# Mutations in a 75-residue minibinder against an AAA+ ATPase domain

An arginine on a target helix, directly followed by a leucine, gives this site its character: a positive charge set beside a greasy patch. A binder that settles here has to satisfy both. The target is an AAA+ ATPase domain-containing protein from Pseudomonadota, and the sequence used may be one domain of it. AAA+ proteins use ATP hydrolysis to drive mechanical work. All structures and binding outcomes below are calculated, and none has been measured.

Target sequence: MLLQNETLTPAARKHFSLFRNPFSDDINSRDDVFLSPDIRLCRELLWDVAKNGGFCALVGESGSGKTTIREELLERIRREGAPVIVIEPYILAMEDNDVKGKTLKSAQIAETIISALDPSASLKRTPHARFKQLHDLLKASYKSGNTHVLIIEEAHSLPVATLKHLKRFRELKDGYARLLGVVLIGQPELKIKLSAHNPEVREVVQRCEVVELEPLDRHLVEYVAHKIARVGGRAEDIFEPEAFDAIRTKLTRTVRGGKAVDAISICYPLVVNNLLARAMNIAADIAAVKINADLIMEAV

Starting binder sequence: MELVEFKSEVTADDGSKPEKFLVLIYRKGDKLVKKVRKFGEAVYQGSIPYEDVEEVKFKFKYRDVEYTVISKRTQ

Computed backbone of the complex, before any changes:
Amino acid sequence: MLLQNETLTPAARKHFSLFRNPFSDDINSRDDVFLSPDIRLCRELLWDVAKNGGFCALVGESGSGKTTIREELLERIRREGAPVIVIEPYILAMEDNDVKGKTLKSAQIAETIISALDPSASLKRTPHARFKQLHDLLKASYKSGNTHVLIIEEAHSLPVATLKHLKRFRELKDGYARLLGVVLIGQPELKIKLSAHNPEVREVVQRCEVVELEPLDRHLVEYVAHKIARVGGRAEDIFEPEAFDAIRTKLTRTVRGGKAVDAISICYPLVVNNLLARAMNIAADIAAVKINADLIMEAV
Amino acid sequence: MELVEFKSEVTADDGSKPEKFLVLIYRKGDKLVKKVRKFGEAVYQGSIPYEDVEEVKFKFKYRDVEYTVISKRTQ
């Protein structure tokens, strides 16, 4: 399975003279992150929402870089010393709801905002009073120089009722200033949930910027070169040029009954990483100097 | 949707002081999309057929003032 993790073996790392695993999830530096043009667009959108309010959704398949974009926003806030307060509801409550009907509810979002802004606050008991409480806290925080962004991951799992209530959070204002940006991050079914054709959420979603993370295809060579360079290698020493076309071919899926124009790329970072780790492990096992197209096709 | 790196200047056509806008120019399929944002919302969106251009010039209207955008490619 191309989505299953494949760990680069110590033998393969030695075979290619790399000082660490190029496909490790240990990204602790800006220079380790590959910022494809679609990720850079998402980064600018998230920054705008974090600084100025608004409502956007990041949609992508597993392994497409959703986590990378969230982490890049957090790193940018830290690096620039930006007074942006990031508010993230607990994922564990959402997981309980997925199994037994529990869900992330508007009240939990409100509690999370209040706790982030004033950890010592006693929560007001009625929904109206609690919403007033969080509004006043956001206004005071904004006047102290802060901006605020609510980030909800796995948003494709949000109940429709919670999605409907996001309008209330998005519209929190002090004069013309929006007090809270809202960022939803989820799998492609989130796009369907946020469709203008879904009458239950239409008013909420008409002002939501939806951005989809795309496969690497046109940027594959640059991506691989970046990953290898970060660990002391050169992609041209490891891969023959034809290997990259083989990767694109291997990671293309034809829709059932479809033609070539209907093909769907699954050339996402995680999928590429796992494929390349498998190919490099095989190359080390057979003492191949470079990875060619045939080796890519054999790395299943 | 792929960001195309431009440096943008926005000027009011009536000579008033500039307002701060976010200008995003990106590729979506066969189109070059031009988007202007203010206060966390899109206030203009337009598109043209995609070409590798060094400069994009367009106009938009916001609160009854017309603005000219000149965007020059940085990469």

The arginine is target Arg40 and the leucine is target Leu41. Around them lie more helix residues, including Pro37, Glu44, Leu45 and Asp48, and a strand running from Glu209 to Glu212. Arg178, Glu214, Arg218 and His219 sit in loops. In the starting model, the binder covers this surface mainly with its strands. Its Leu3, Leu24 and Tyr26 meet Leu41, while Glu2, Glu5, Lys35, Arg37 and Glu41 form salt bridges with charged target residues. Each candidate below is compared with the template, the best design so far.

## 1. L24T

The mutation L24T, on binder strand 3, is predicted to impair binding severely, so the template stays as it is. In the template, Leu24 lies against target Leu41 and the side chain of target Glu44. With threonine the model no longer places the binder reliably, so no new contacts can be read. A likely reason is that threonine is smaller and more polar, and offers Leu41 less greasy surface.

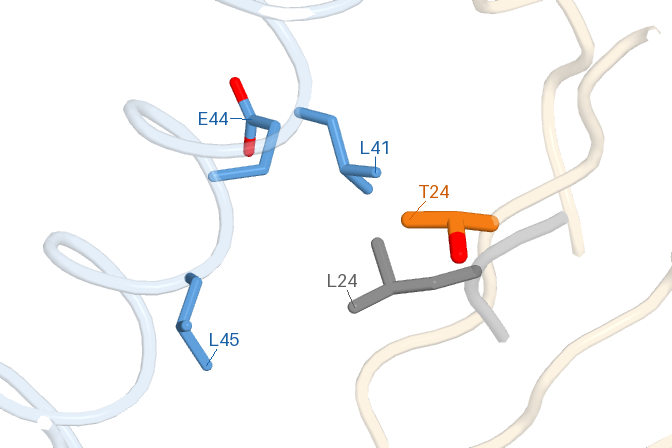
Close-up of L24T with target residues Leu41, Glu44 and Leu45; the old side chain is gray, the new one orange and the target's residues blue. Throughout, dashed lines are the polar contacts of just the one model drawn; the description keeps to bonds found in a majority of the models.

## 2. L3V

Candidate L3V, on binder strand 1, scores far below the template and is not carried forward. Leu3 does two jobs in the template: its backbone hydrogen-bonds with the backbone of target Pro37, and its side chain rests on target Arg40 and Leu41. The valine version has no dependable predicted placement. Valine is also hydrophobic, so the probable problem is size, since its shorter side chain fills less space against the helix.

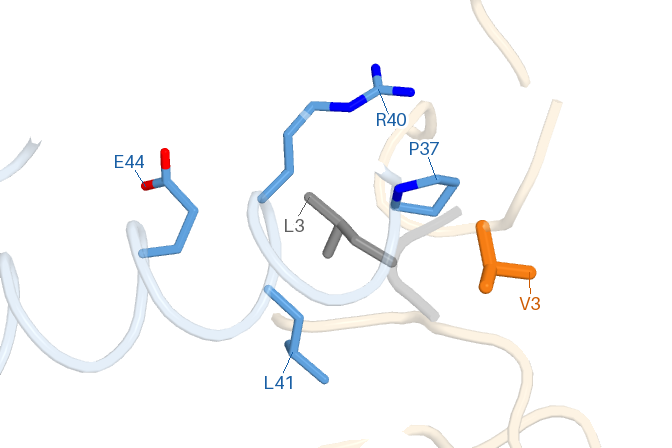
Close-up of L3V, with the variant laid onto the earlier design's pose, showing target residues Pro37, Arg40, Leu41 and Glu44.

## 3. E41K

Binder strand 5 carries the next mutation, E41K, which is predicted to impair binding, though less drastically than a collapse of the model would suggest. The template is kept. Glu41 makes a salt bridge with target Arg178 and lies against it. Lys41 ends up near the same arginine, but now two positive charges face each other. Repulsion in place of attraction plausibly accounts for the loss.

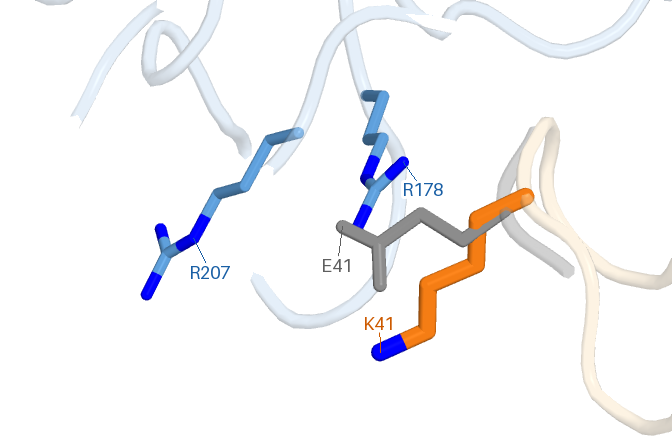
Close-up of E41K with target residues Arg178 and Arg207.

## 4. M1E

With M1E, at the start of binder strand 1, the candidate scores below the template, which remains in place. Met1 covers target Val211, and its backbone hydrogen-bonds to target Glu214. In the candidate the binder adopts a different pose, and Glu1 has only a marginal contact with target Lys124. A charged side chain is probably a poor partner for a valine, and target Glu214 nearby adds a negative charge of its own.

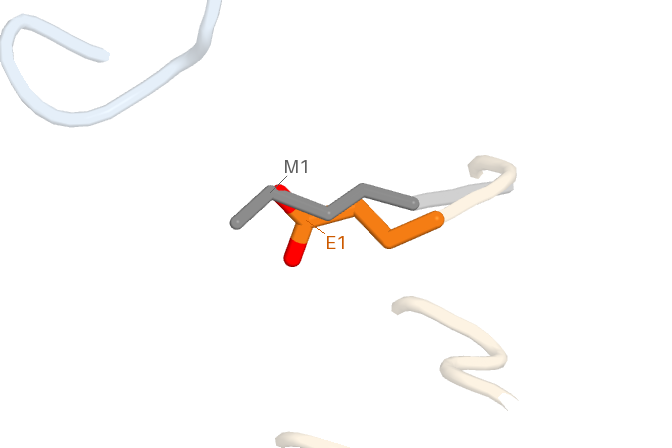
Close-up of M1E, with the old binder laid onto the new pose; no target residue is close enough to be drawn.

## 5. Q45E

The mutation Q45E, on binder strand 5, is predicted to improve binding, and this candidate becomes the new template. Neither Gln45 nor Glu45 holds a steady contact with the target. The change swaps a neutral polar side chain for a negatively charged one of similar size, but the contacts do not explain why that helps.

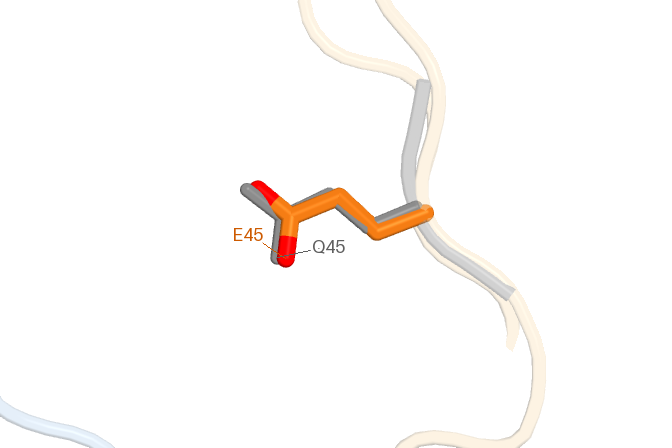
Close-up of Q45E; no target residue is close enough to be drawn.

## 6. E2K

E2K, on binder strand 1, scores far below the template and is dropped. Glu2 is a busy residue: it forms a salt bridge with target Arg218, hydrogen-bonds with target His219 and lies against Pro37 and His219. It does this despite having target Glu214, a like charge, close by. Once lysine is in place, the model gives no trustworthy arrangement of the two chains. The reversed charge cannot keep the salt bridge and would probably be repelled by Arg218.

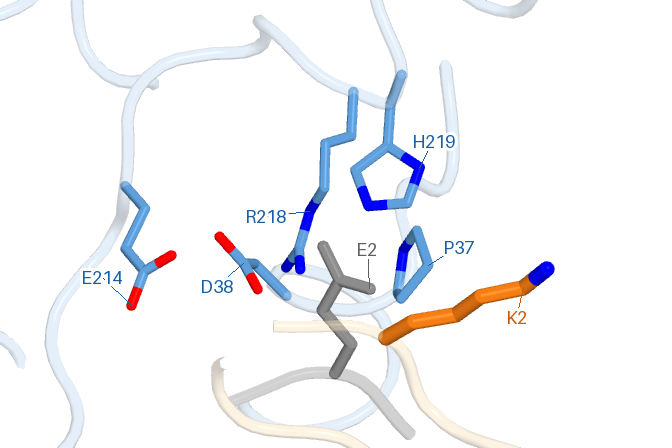
Close-up of E2K with target residues Pro37, Asp38, Glu214, Arg218 and His219.

## 7. E5Q

Candidate E5Q, in a binder loop, is predicted to impair binding severely, and the template is unchanged. Glu5 has one listed partner, target Arg40, with which it forms a salt bridge. Glutamine is nearly the same size but carries no charge, and with it the predicted placement becomes unreliable. This points to the charge itself, rather than the bulk of the side chain, as what matters opposite Arg40.

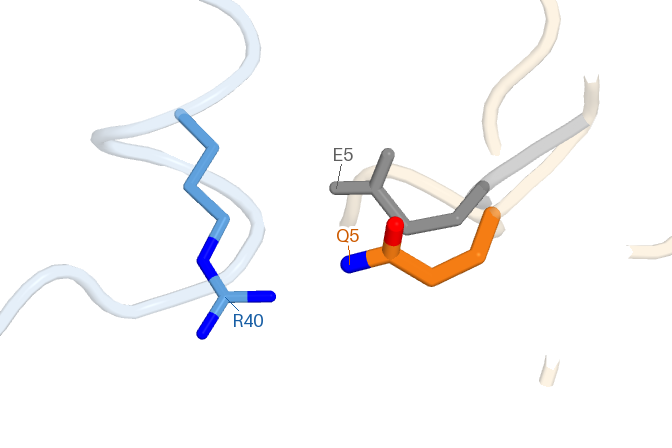
Close-up of E5Q, with the variant laid onto the earlier design's pose, showing target residue Arg40.

## 8. K35R/F39D

The paired mutations K35R/F39D, on binder strand 4 and in the loop after it, are predicted to improve binding, and both are carried forward. Arg35 does what Lys35 did, lying against target Glu209 and forming a salt bridge with it. At position 39 the backbone hydrogen bond to target Arg178 survives the switch from a large aromatic side chain to a small acidic one. With the listed contacts preserved at both positions, they do not explain the gain, and it cannot be assigned to either mutation.

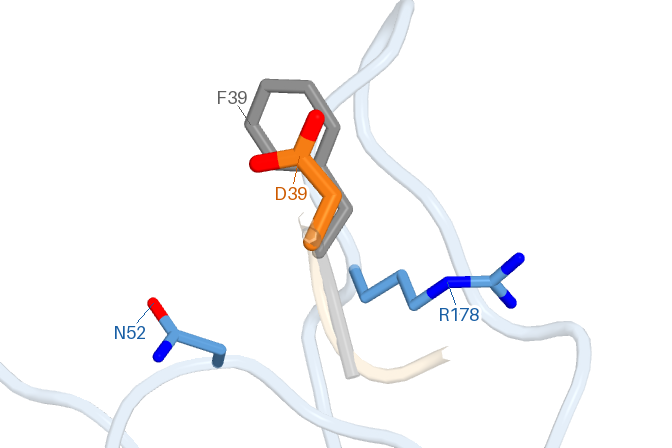
Close-up of F39D, from the candidate K35R/F39D, with target residues Asn52 and Arg178.

## 9. E2D

E2D returns to binder strand 1 and scores far below the template, which stays. Aspartate keeps the negative charge of Glu2 but is one carbon shorter. The model loses confidence in where the binder sits, so the fate of the Arg218 salt bridge and the His219 hydrogen bond cannot be followed. Taken with E2K, the result suggests that this position needs both the negative charge and the reach of glutamate.

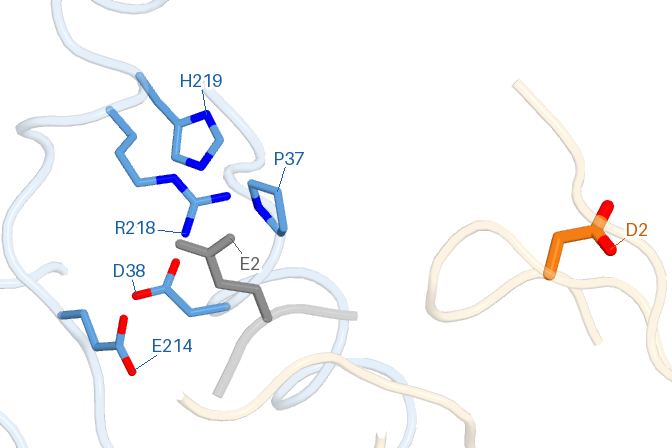
Close-up of E2D, with the variant laid onto the earlier design's pose, showing target residues Pro37, Asp38, Glu214, Arg218 and His219.

## 10. R27N

On binder strand 3, R27N is predicted to impair binding severely and is not kept. The only contact listed for Arg27 is an unfavorable one, its positive charge lying close to that of target Arg218. Asparagine removes that charge, which might have been expected to help, yet the binder loses its well-defined predicted position. The contacts do not account for this outcome.

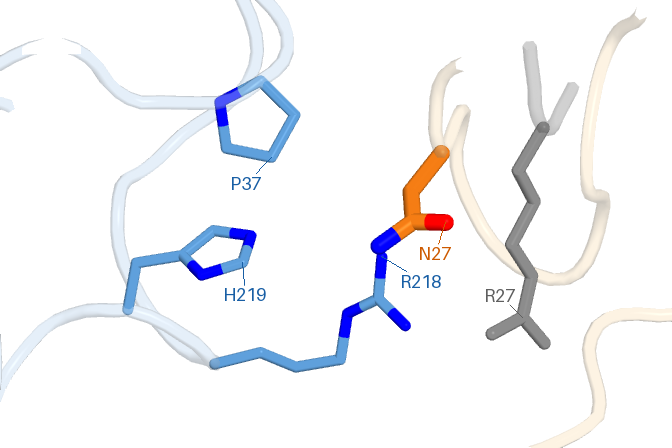
Close-up of R27N with target residues Pro37, Arg218 and His219.

## 11. R37H

Candidate R37H, on binder strand 4, scores far below the template, so Arg37 is retained. This arginine spans two parts of the target, forming salt bridges with Asp48 on the helix and Glu209 on the strand, while also lying against Leu45. With histidine there is no credible pose from which to read replacements. Histidine is shorter and mostly uncharged at neutral pH, so it probably cannot serve both acids.

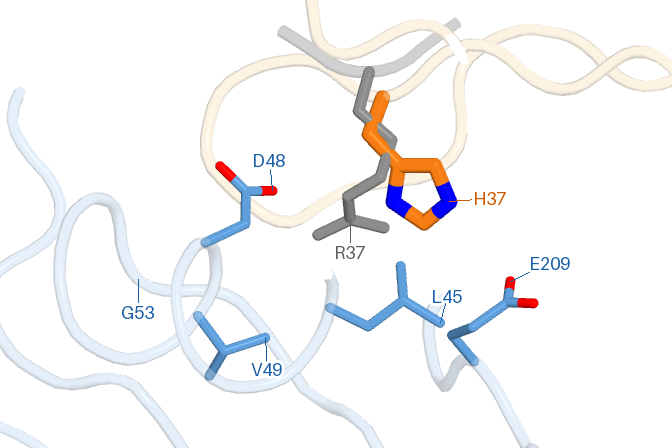
Close-up of R37H with target residues Leu45, Asp48, Val49, Gly53 and Glu209.

## 12. Y26L

The mutation Y26L, on binder strand 3, is predicted to impair binding, and the template stands. Leu26 still touches target Leu41, as Tyr26 did, and binder Glu5 gains packing against target Arg40. Elsewhere, however, Met1 loses its contact with target Val211, and Leu24 loses its contact with Leu41. Leucine is smaller than tyrosine and lacks the aromatic ring, which may leave the surrounding hydrophobic contacts less well supported.

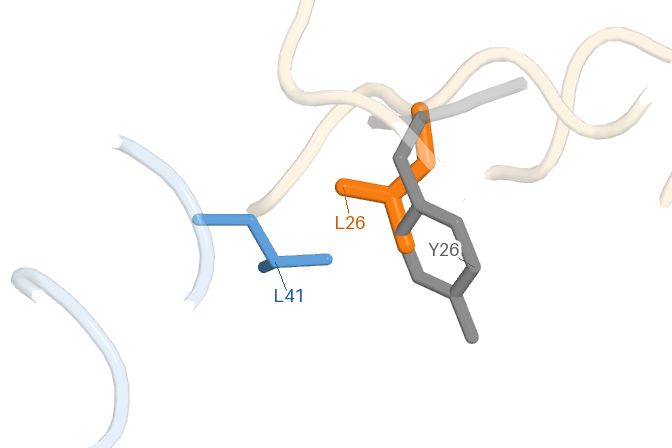
Close-up of Y26L with target residue Leu41.

## 13. R35L

R35L, on binder strand 4, scores above the template and replaces it. Arg35 forms a salt bridge with target Glu209; Leu35 gives that up and keeps only packing against the same residue. Binder Glu45 also comes near Glu209, placing two negative charges close together. On paper these changes look unfavorable, so the contacts do not explain the predicted gain. Glu209 is not left without a partner, since binder Arg37 still forms a salt bridge with it.

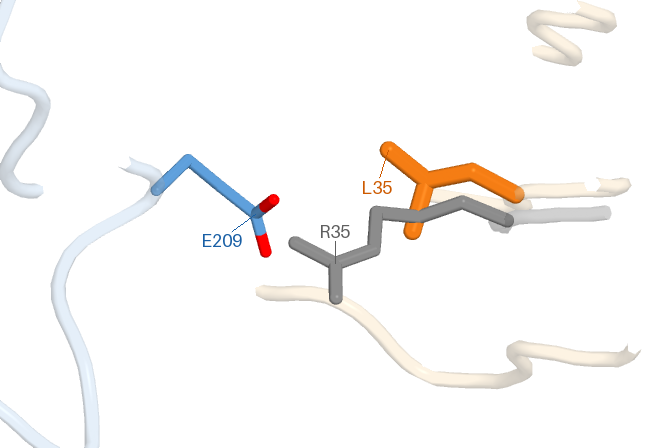
Close-up of R35L with target residue Glu209.

## 14. G40L/E41D

Together, G40L/E41D, at the loop leading into binder strand 5 and at the start of that strand, are predicted to impair binding severely. Neither is carried forward. Gly40 lies lightly against target Asp48, Asn52, Gly53 and Gly54, while Glu41 forms salt bridges with target Arg178 and Arg207. The candidate has no reliable pose. Leucine may be too bulky for the close approach at position 40, and aspartate may be too short at 41, but the pair does not show which matters.

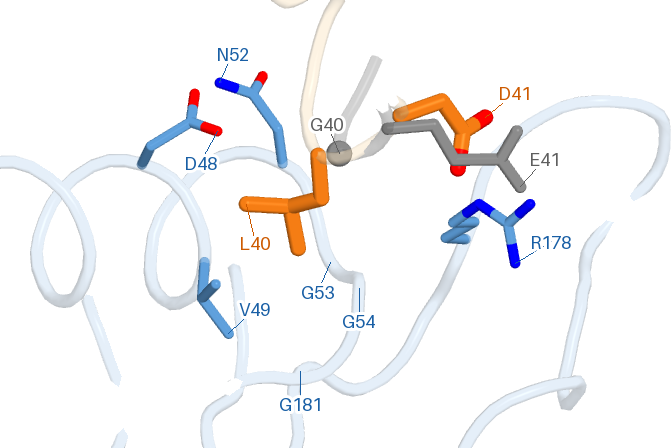
Close-up of G40L/E41D, with the variant laid onto the earlier design's pose, showing target residues including Asp48, Asn52, Gly53, Gly54 and Arg178.

## 15. L3Y/L35I

The pair L3Y/L35I, on binder strands 1 and 4, scores far below the template, and both positions stay leucine. Tyr3 lies against target Pro37, Arg40 and Leu41, but the backbone pairing with Pro37 is no longer seen. Ile35 only grazes target Glu209. Around them, Met1 shifts from target Val210 toward Leu41, and Glu2 loses its hydrogen bond with His219. Tyrosine's larger size may disturb strand 1, though the two mutations cannot be separated.

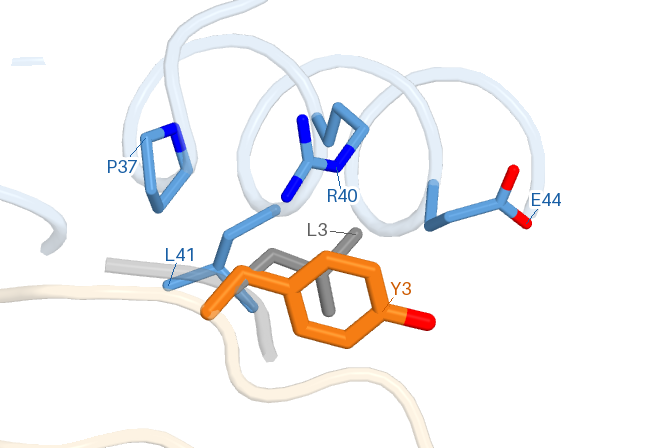
Close-up of L3Y, from the candidate L3Y/L35I, with target residues Pro37, Arg40, Leu41 and Glu44.

## 16. D39N

For D39N, in the loop after binder strand 4, predicted binding is about the same as the template's, and Asp39 is kept. Asp39 has only light contact with target Asn52 and Arg178. Asn39 makes a backbone hydrogen bond to Arg178, and binder Arg27 now lies against target Arg218. The two side chains are similar in size and differ in charge, so a negative charge here seems to matter little.

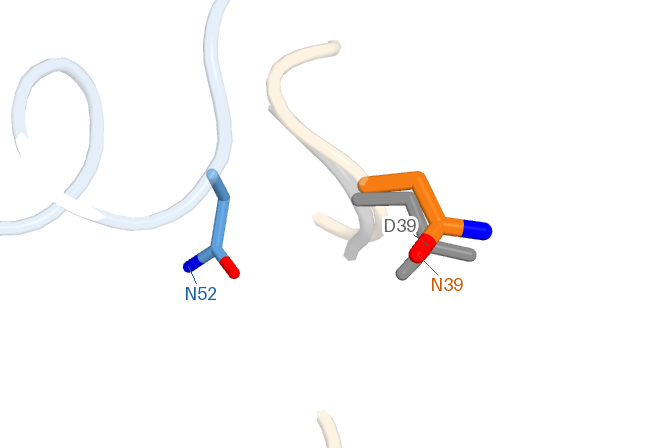
Close-up of D39N with target residue Asn52.

## 17. R37M

R37M, on binder strand 4, is predicted to impair binding severely, and the template is retained. Methionine is long and flexible, and could in principle still cover target Leu45, but it has no charge to offer Asp48 or Glu209. The binder's predicted placement is again lost. Alongside R37H, this suggests that the positive charge of arginine is essential to the modelled interface.

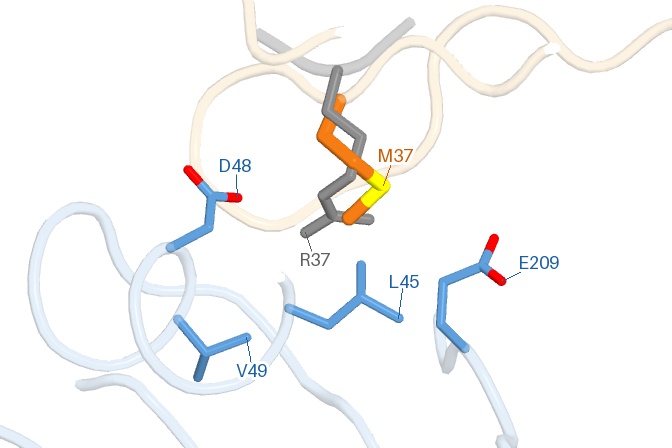
Close-up of R37M with target residues Leu45, Asp48, Val49 and Glu209.

## The best design

The best design overall is the R35L candidate. Relative to the starting binder it carries K35L, F39D and Q45E. It scores far above the start, and its interface is predicted with confidence.

Final binder sequence: MELVEFKSEVTADDGSKPEKFLVLIYRKGDKLVKLVRKDGEAVYEGSIPYEDVEEVKFKFKYRDVEYTVISKRTQ

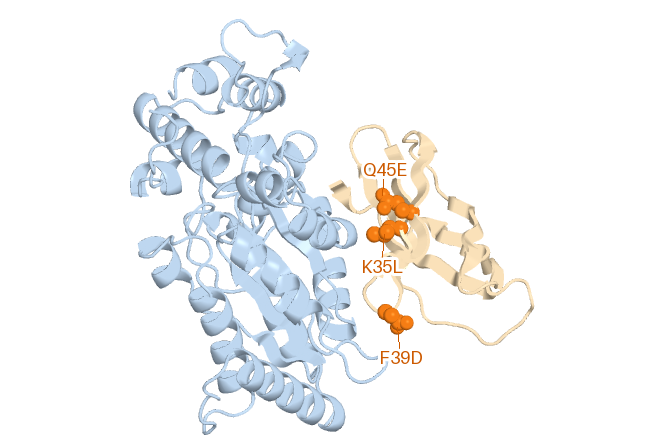
The whole final complex, with the target pale blue, the binder pale orange and the side chains that differ from the start shown as orange spheres.

## What this target wants from a binder

The predictions favor a hydrophobic core against target Leu41, flanked by precisely matched charges. Leucine suits binder positions 3 and 24, and tyrosine suits 26. Shortening Leu3 or making position 24 more polar is predicted to be very costly, and losing the aromatic ring at 26 is costly too. Position 1 favors methionine over glutamate, next to the valines of the target strand.

Among the charged positions, glutamate is favored at 2, where both its charge and its length appear to count, and at 5, where its charge faces target Arg40. Position 41 needs a negative charge opposite Arg178, and lysine there is unfavorable. Arginine is strongly favored at 37, between Asp48 and Glu209. It is also favored at 27, for reasons the contacts do not reveal.

Other positions give more room or less certainty. Leucine is preferred to arginine at 35, although that position touches acidic Glu209. Position 39 accepts aspartate or asparagine equally well. Glutamate is favored over glutamine at 45 without a clear cause. The losses seen with a larger residue at 3, isoleucine at 35, leucine at 40 and aspartate at 41 came from paired mutations, so each remains a caution rather than a rule. Above all, the predictions advise against neutralizing or reversing the salt-bridging residues at 2, 5, 37 and 41.